The target was the (S)-ureidoglycine aminohydrolase cupin domain-containing protein of Dietzia lutea.

Target sequence: MTYPDARIISGDPAAVGLRLFQSDDGRVASGFARHAPSEVWIELPVDEVLLCLEGHVTITPDEGEPVDVRPGELVWLPAGTNATWRFHETTVDVFNVVKRAQA

Starting nanobody, numbered sequentially along the chain: QVQLVQSGGGLVQAGGSLRLSCAASVRLSRLVKMGWYRQAPGKQRELVADIRRDGSTNYADSGKGRFTISRDNAKNTVYLQMNRLKPEDTAVYYCHAQEGGPYPIFAWGQGTQVTVSS

Co-folded model of the target and the binder:
């Protein structure tokens, strides 16, 4: 499975998480993550669906409009989305990532 | 979690060289990348250089052409060779690693002071 590459721009995300599920073929993973206030550029090679449970993150794609994500909000990030994630405060989310099938 | 142990650093005159080392508690092939950030007093921590699992390297503009990152996979160790040091390079240097997984997890070394006197 290709993992996201990331670069810390400011702060220390101090990321902590629990993986709840991973498919046998390694194409799907789901779980929780918590991030401290920080700013991180992330190269996303997989589709991600993210549900914010606590906090506030702004996701600014390199090519696109920023998206604010607050508790109760759901966002889809297509594979290939390279974006700056700004965690304004301690943020907890549920993530679901899916590796796209190769044609 | 991944433990990172740094060595190297110290005081050097402008124009001098230093080599920083960082040993990981896991095989480097389990990491997405490994490298160095630095933080000067009153400034934000900034990337200096990193090396990805496939061996590709990335350098911040501030050290490009003067700094070289390399690794020894057998020793689980990454090195930063810093040449032609300037007073502006004075900072605490932190070894950094990103673990593999569906979300980025970062590990940090303890930090080492690099001081470049004019």
């Amino acid at each position: 499975m290709t993992y996201p590459d990331a670069r810390i721009i400011s702060g220390d995300p101090a990321a902590v998480g629990l993986r709840l599920f991973q498919s046998d073929d390694g194409r799907v993973a789901s779980g929780f993550a918590r991030h401290a206030p920080s700013e991180v550029w992330i190269e996303l090679p997989v589709d991600e669906v993210l549900l914010c449970l606590e906090g506030h993150v702004t996701i600014t794609p390199d090519e696109g409009e920023p998206v604010d994500v607050r508790p109760g909000e759901l966002v889809w990030l297509p594979a290939g989305t390279n974006a700056t994630w700004r965690f304004h405060e301690t943020t907890v989310d549920v993530f679901n990532v899916v590796k796209r099938a190769q044609a | 979690q991944v433990q990172l142990v740094q060595s190297g650093g110290g005081l050097v005159q402008a124009g001098g060289s230093l080599r920083l080392s960082c040993a990981a508690s896991v095989r480097l092939s389990r990491l997405v990348k490994m490298g160095w950030y630095r933080q000067a007093p009153g400034k934000q921590r900034e990337l200096v250089a990193d090396i990805r699992r496939d061996g590709s390297t990335n350098y911040a503009d501030s050290g490009k052409g003067r700094f070289t990152i390399s690794r020894d996979n057998a020793k689980n160790t990454v090195y930063l060779q810093m040449n032609r040091l300037k007073p502006e390079d004075t900072a605490v240097y932190y070894c950094h690693a990103q673990e593999g997984g569906p979300y980025p997890i970062f590990a940090w070394g303890q930090g080492t002071q690099v001081t470049v006197s004019s």

All structures and binding effects described here came from computation rather than measurement.

Trial 1 combined R53Y in CDR2 with Y103F in CDR3. Computationally, this binder bound less well than the starting design, which was kept. Binder R53 had only grazed target Y3, while binder Y103 had rested against target A33 and F95 and hydrogen-bonded to the backbone of target G17. The variant could not be placed reliably on the target, and neither edit could be singled out as the cause.

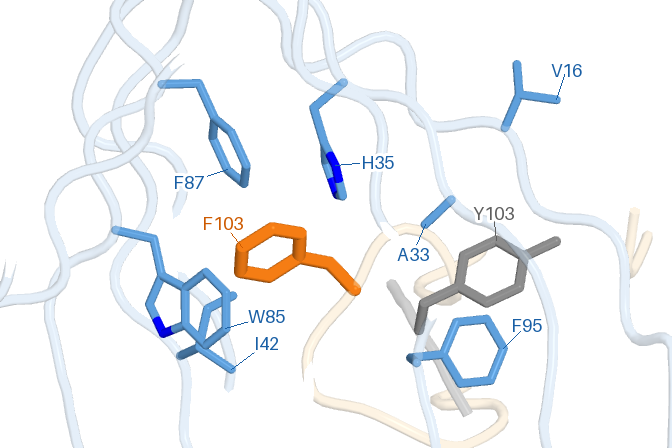
Y103F (old side chain gray, new orange) is shown among target residues (blue) including A33, H35 and F95. In every panel, a dashed line is a polar contact in that particular model; the discussion ignores those that don't recur across predictions.

Trial 2 made G100N and Y103I in CDR3. Together they were predicted to tighten binding, and both were carried forward. Binder G100 had merely brushed target Y3, whereas N100 lay against target T2 and hydrogen-bonded to the backbone of target M1 and Y3. Binder I103 gave up the bond to target G17 but stayed against target A33 and F95, so an aliphatic side chain could serve that nonpolar patch. Binder R53 also gained a hydrogen bond to target T2. A better hold on the target's N-terminus may have helped, although the edits were not separated.

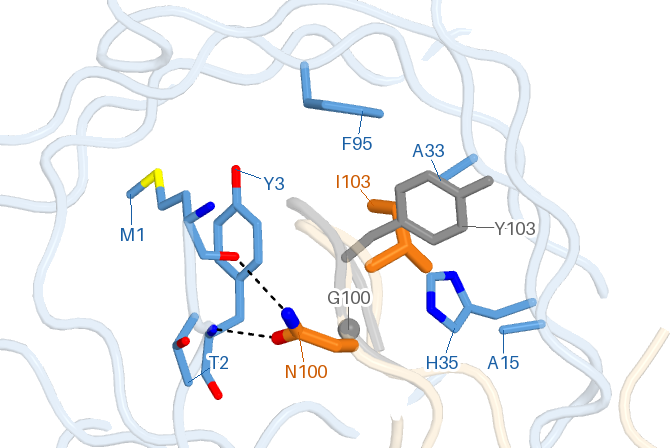
Y103I and G100N are shown with target M1, T2, Y3, A33 and F95.

Trial 3 made R52K in CDR2. With this edit, affinity was expected to hold steady, and the best design so far was unchanged. Lysine kept arginine's packing and salt bridge with target D5, suggesting that either cation suited this aspartate. Elsewhere, binder W108 lost a hydrogen bond to target D12.

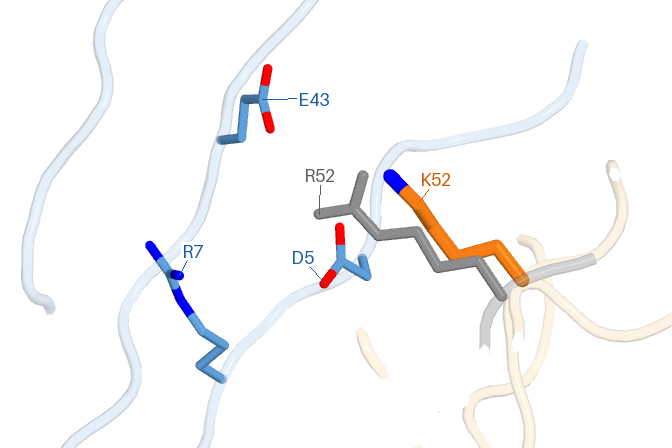
R52K is shown with target D5, R7 and E43.

Trial 4 paired R52S with F106S in CDR3. Predicted affinity fell sharply relative to the best design so far, and the pair was dropped. Binder R52 had formed a salt bridge with target D5, and binder F106 had covered target A6, I8 and P13. No dependable complex emerged. Small, polar serines could plausibly replace neither the charge nor the hydrophobic surface, but the share of each loss was unknown.

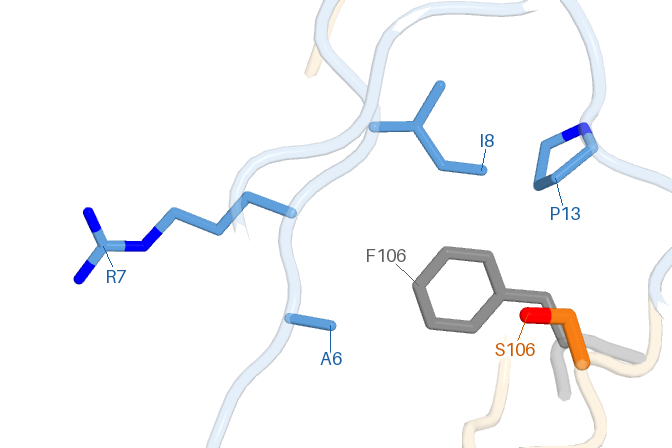
F106S, overlaid on the earlier design's pose, is shown with target A6, I8 and P13.

Trial 5 made R53L. In the model, this binder bound comparably to the best design so far, and the edit was not adopted. Leucine lost arginine's hydrogen bond and packing with target T2, and binder N100 lost its bonds to the target backbone, while binder P102 gained contact with target R19 and A29. Either those gains compensated or the N-terminal bonds contributed little.

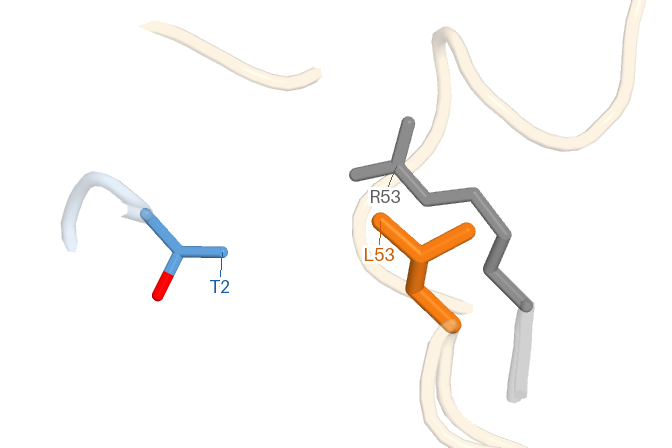
R53L is shown with target T2.

Trial 6 combined P104Y and F106I in CDR3. The pair probably left the binder holding the target far less tightly, and it was discarded. Binder P104 had nestled against target A6 and I42, beside binder F106 on target A6, I8 and P13. The variant's position was uncertain. Tyrosine may have crowded the proline's site or freed the loop backbone, and isoleucine may have covered less of the neighboring patch.

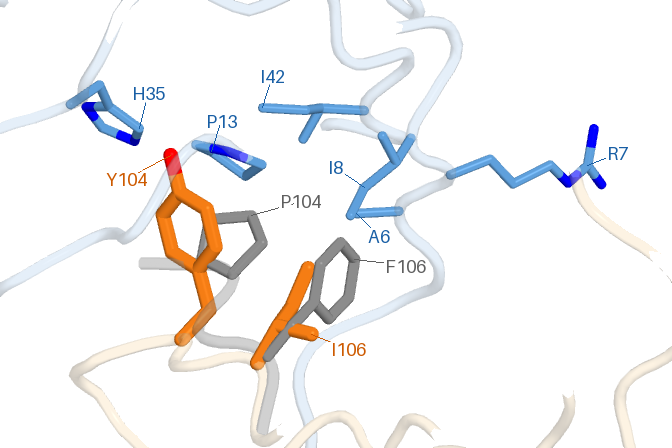
P104Y and F106I, overlaid on the earlier design's pose, are shown with target A6, I8, P13 and I42.

Trial 7 made I105H in CDR3. Affinity was predicted to fall with this edit, so isoleucine stayed. Binder I105 had leaned on target A15, and the histidine variant found no reliable placement. A polar ring was presumably a poorer partner for an alanine methyl group than an aliphatic chain.

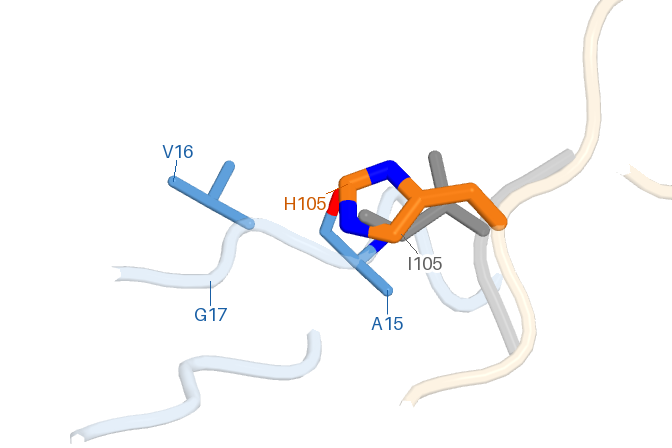
I105H is shown with target A15, V16 and G17.

Trial 8 introduced V32W in CDR1 and Q98Y in CDR3. Computed affinity was diminished versus the best design so far, and neither edit was kept. Binder V32 had touched target D5, and binder Q98 had hydrogen-bonded to the backbone of target P4 and A6. The new complex was not well defined. Loss of the glutamine amide or crowding by either aromatic ring could have been responsible.

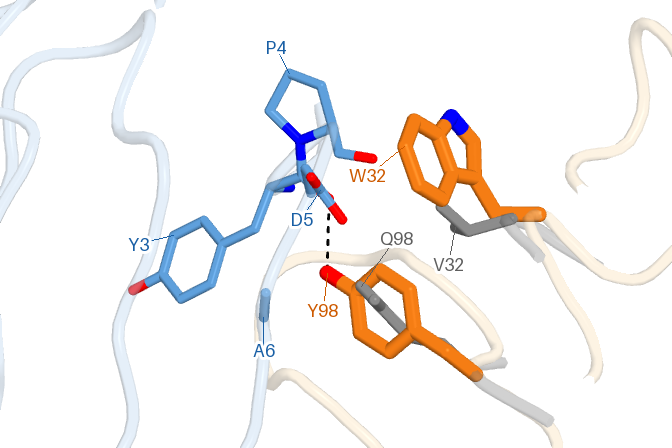
Q98Y and V32W are shown with target Y3, P4, D5 and A6.

Trial 9 made K33V in CDR1. Computationally, this binder compared very unfavorably with the best design so far and was set aside. Binder K33 had lain along target D5, formed a salt bridge with it and hydrogen-bonded to the backbone of target A6. With valine, no trustworthy binding mode was found. A short, uncharged side chain could supply neither polar interaction, which pointed to this lysine as an anchor.

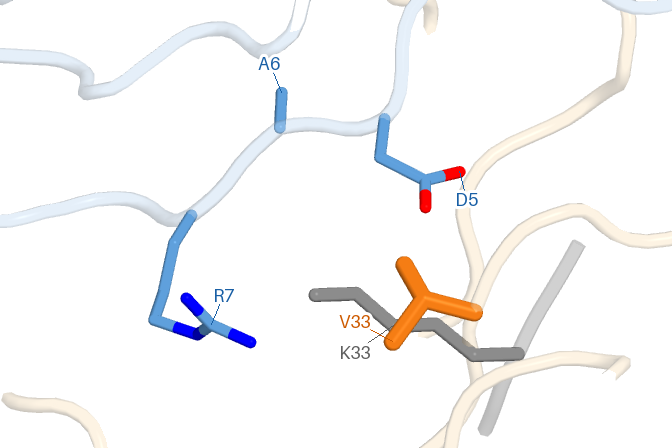
K33V is shown with target D5, A6 and R7.

Trial 10 paired N100V with P104Y. These edits probably weakened binding, and they were not retained. Valine had no amide to continue the bonds from binder N100 to the backbone of target M1 and Y3, and tyrosine again replaced the proline against target A6 and I42. The placement was unresolved. Because those N100 bonds had vanished without predicted cost in trial 5, suspicion fell on P104Y, though it was never tested alone.

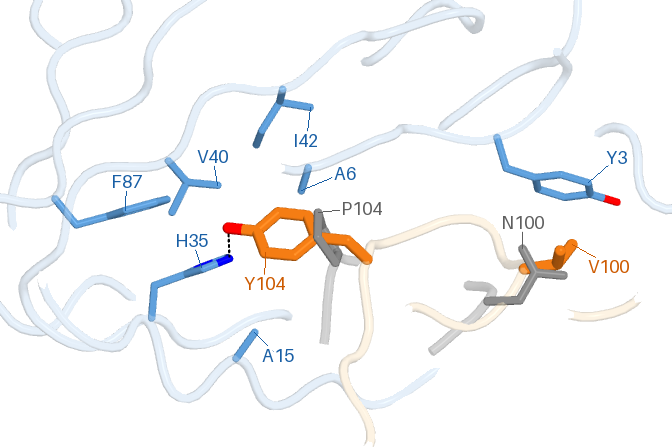
P104Y and N100V are shown with target Y3, A6, H35 and I42.

Trial 11 made N58Y in CDR2. Affinity was expected to rise with this edit, and the variant became the best design so far. Binder N58 had made no lasting contact, whereas Y58 reached target R7, as did binder framework residue L47. Aromatic rings pair well with arginine's long, flat-ended side chain, which may explain the gain despite the loss of hydrogen bonds to target M1 and T2.

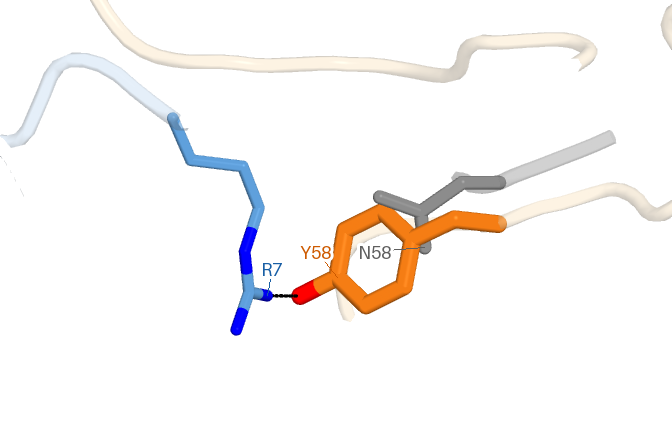
N58Y is shown with target R7.

Trial 12 combined the reversion Y58N with I105L. Predicted affinity dropped below that of the best design so far, which was kept. Binder position 58 lost its contact with target R7, while binder L105 stayed on target A15 and also reached target V16. Undoing the previous edit could account for the decline, so leucine's own effect remained open.

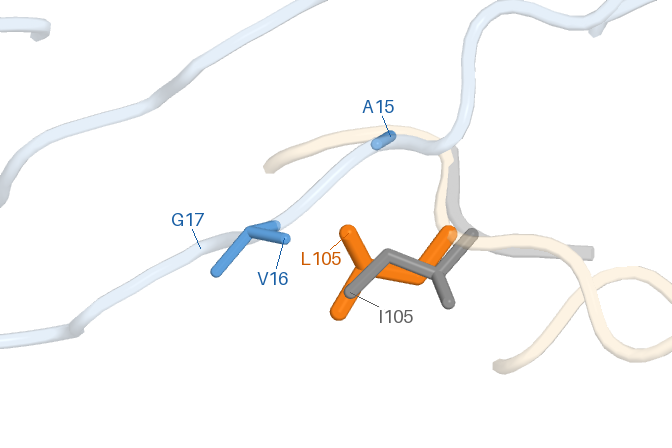
I105L is shown with target A15, V16 and G17.

Trial 13 made I105F. In the calculation, this binder bound much less well than the best design so far, and the edit was dropped. The isoleucine contact with target A15 gave way to a complex that could not be modelled with confidence. Histidine had also fared poorly here, whereas the leucine variant had kept the contact, suggesting that ring shape or bulk mattered more than polarity.

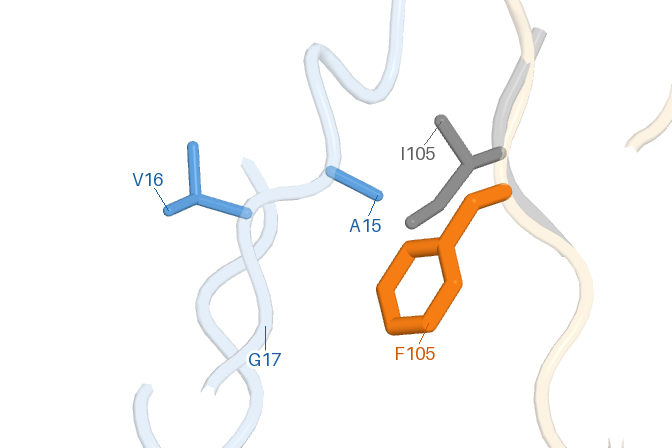
I105F is shown with target A15, V16 and G17.

Trial 14 made P102Y in CDR3. The edit was predicted to tighten binding greatly and was carried forward. Binder P102 had touched target Y3, A29 and F95. Tyrosine kept Y3 and A29, exchanged F95 for target V46 and V97, and hydrogen-bonded to the backbone of target G26. The larger ring apparently filled a hydrophobic space that proline had only partly occupied.

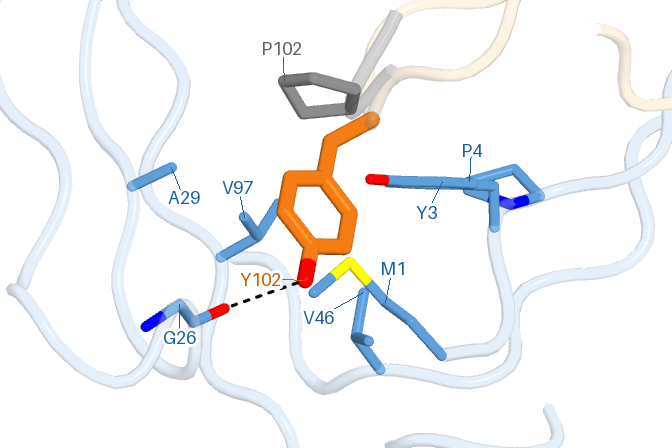
P102Y is shown with target Y3, G26, A29, V46 and V97.

Trial 15 combined R52Y with G101N in CDR3. With both, computed affinity held steady, and neither was adopted. Binder Y52 traded the salt bridge to target D5 for a hydrogen bond and packing, and removed a positive charge from beside target R7, effects that may have balanced. Binder N101, like glycine, only skimmed target Y3 and P4, adding a faint contact with target R19.

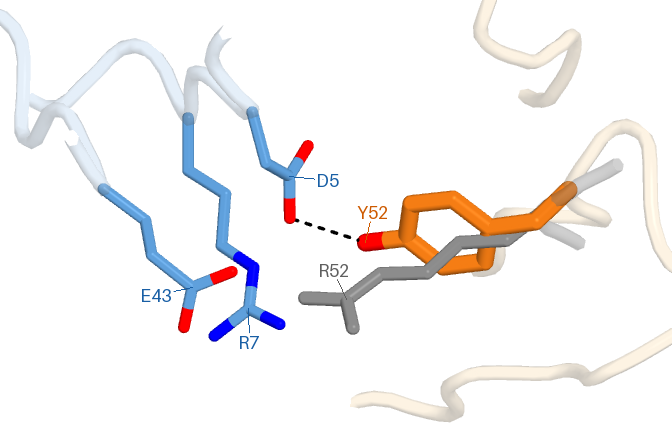
R52Y is shown with target D5, R7 and E43.

Trial 16 paired R52K with H96I in CDR3. Predicted affinity improved over the best design so far, and both edits were kept. Binder K52 preserved the salt bridge to target D5 and fitted against it, without arginine's close approach to the like-charged target R7. Binder I96 lightly touched target I8, where histidine had made no stable contact, and binder Q98 gained contact with target D5. R52K alone had been neutral in an earlier background, so the gain could reflect H96I, the changed context or both.

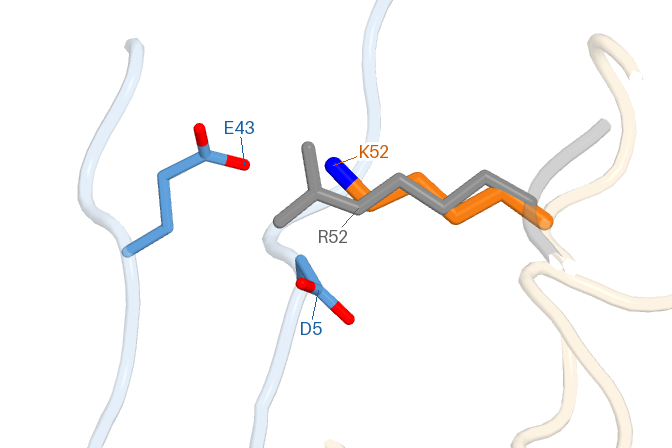
R52K is shown with target D5 and E43.

Trial 17 made G101K. Computationally, this binder compared unfavorably with the best design so far, and glycine was retained. Glycine had brushed target Y3 and P4, lysine brushed only Y3, and binder Y102 lost contact with target V46. Since asparagine had seemed tolerable here, lysine's length or charge may have disturbed the neighboring tyrosine.

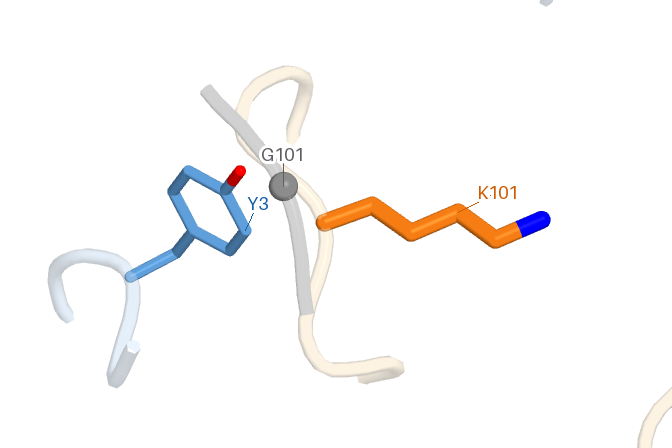
G101K is shown with target Y3.

Trial 18 made D50T in CDR2. The edit probably left binding far weaker and was not kept. Binder D50 had formed a salt bridge with target R7, whereas threonine made no persistent contact. Binder K52 and Q98 also lost packing with target D5, and binder Y102 with target V46. The aspartate thus appeared to steady the wider interface, perhaps by offsetting the positive charges gathered around target R7.

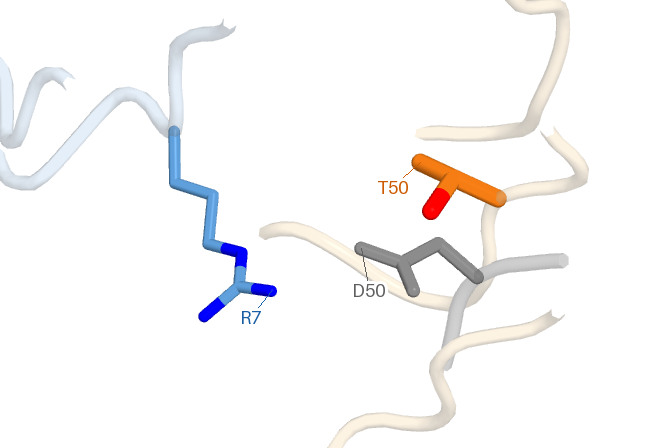
D50T is shown with target R7.

The best design overall came from trial 16 and carried R52K, N58Y, H96I, G100N, P102Y and Y103I. Its interface was modelled with confidence, and it was predicted to bind far better than the starting design.

Final sequence: QVQLVQSGGGLVQAGGSLRLSCAASVRLSRLVKMGWYRQAPGKQRELVADIKRDGSTYYADSGKGRFTISRDNAKNTVYLQMNRLKPEDTAVYYCIAQENGYIPIFAWGQGTQVTVSS

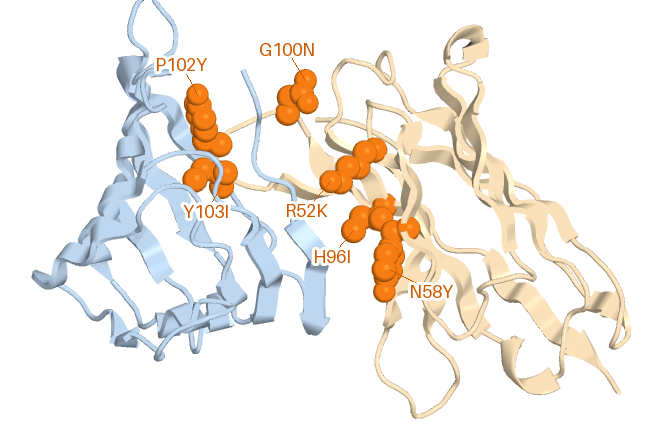
The final complex is shown with the target pale blue, the binder pale orange and the side chains that differ from the start as orange spheres.

The predictions favored a binder that matched the charges near the target's N-terminus: K33 and a cation at binder position 52 for target D5, and binder D50 with an aromatic Y58 for target R7. Binder Q98, Y37 and R45 added hydrogen bonds to the target backbone, although their individual value was not established.

In CDR3, the predictions favored tyrosine at 102 against target Y3, A29, V46 and V97, and aliphatic side chains at 103, against target A33 and F95, and at 105, against target A15. Binder P104 and F106 covered the nonpolar surface around target A6, I8 and I42, and every variant that replaced either fared worse, always alongside another edit. The calculations argued against removing the charge at binder position 33 or 50, placing a ring at 105, or putting lysine at 101.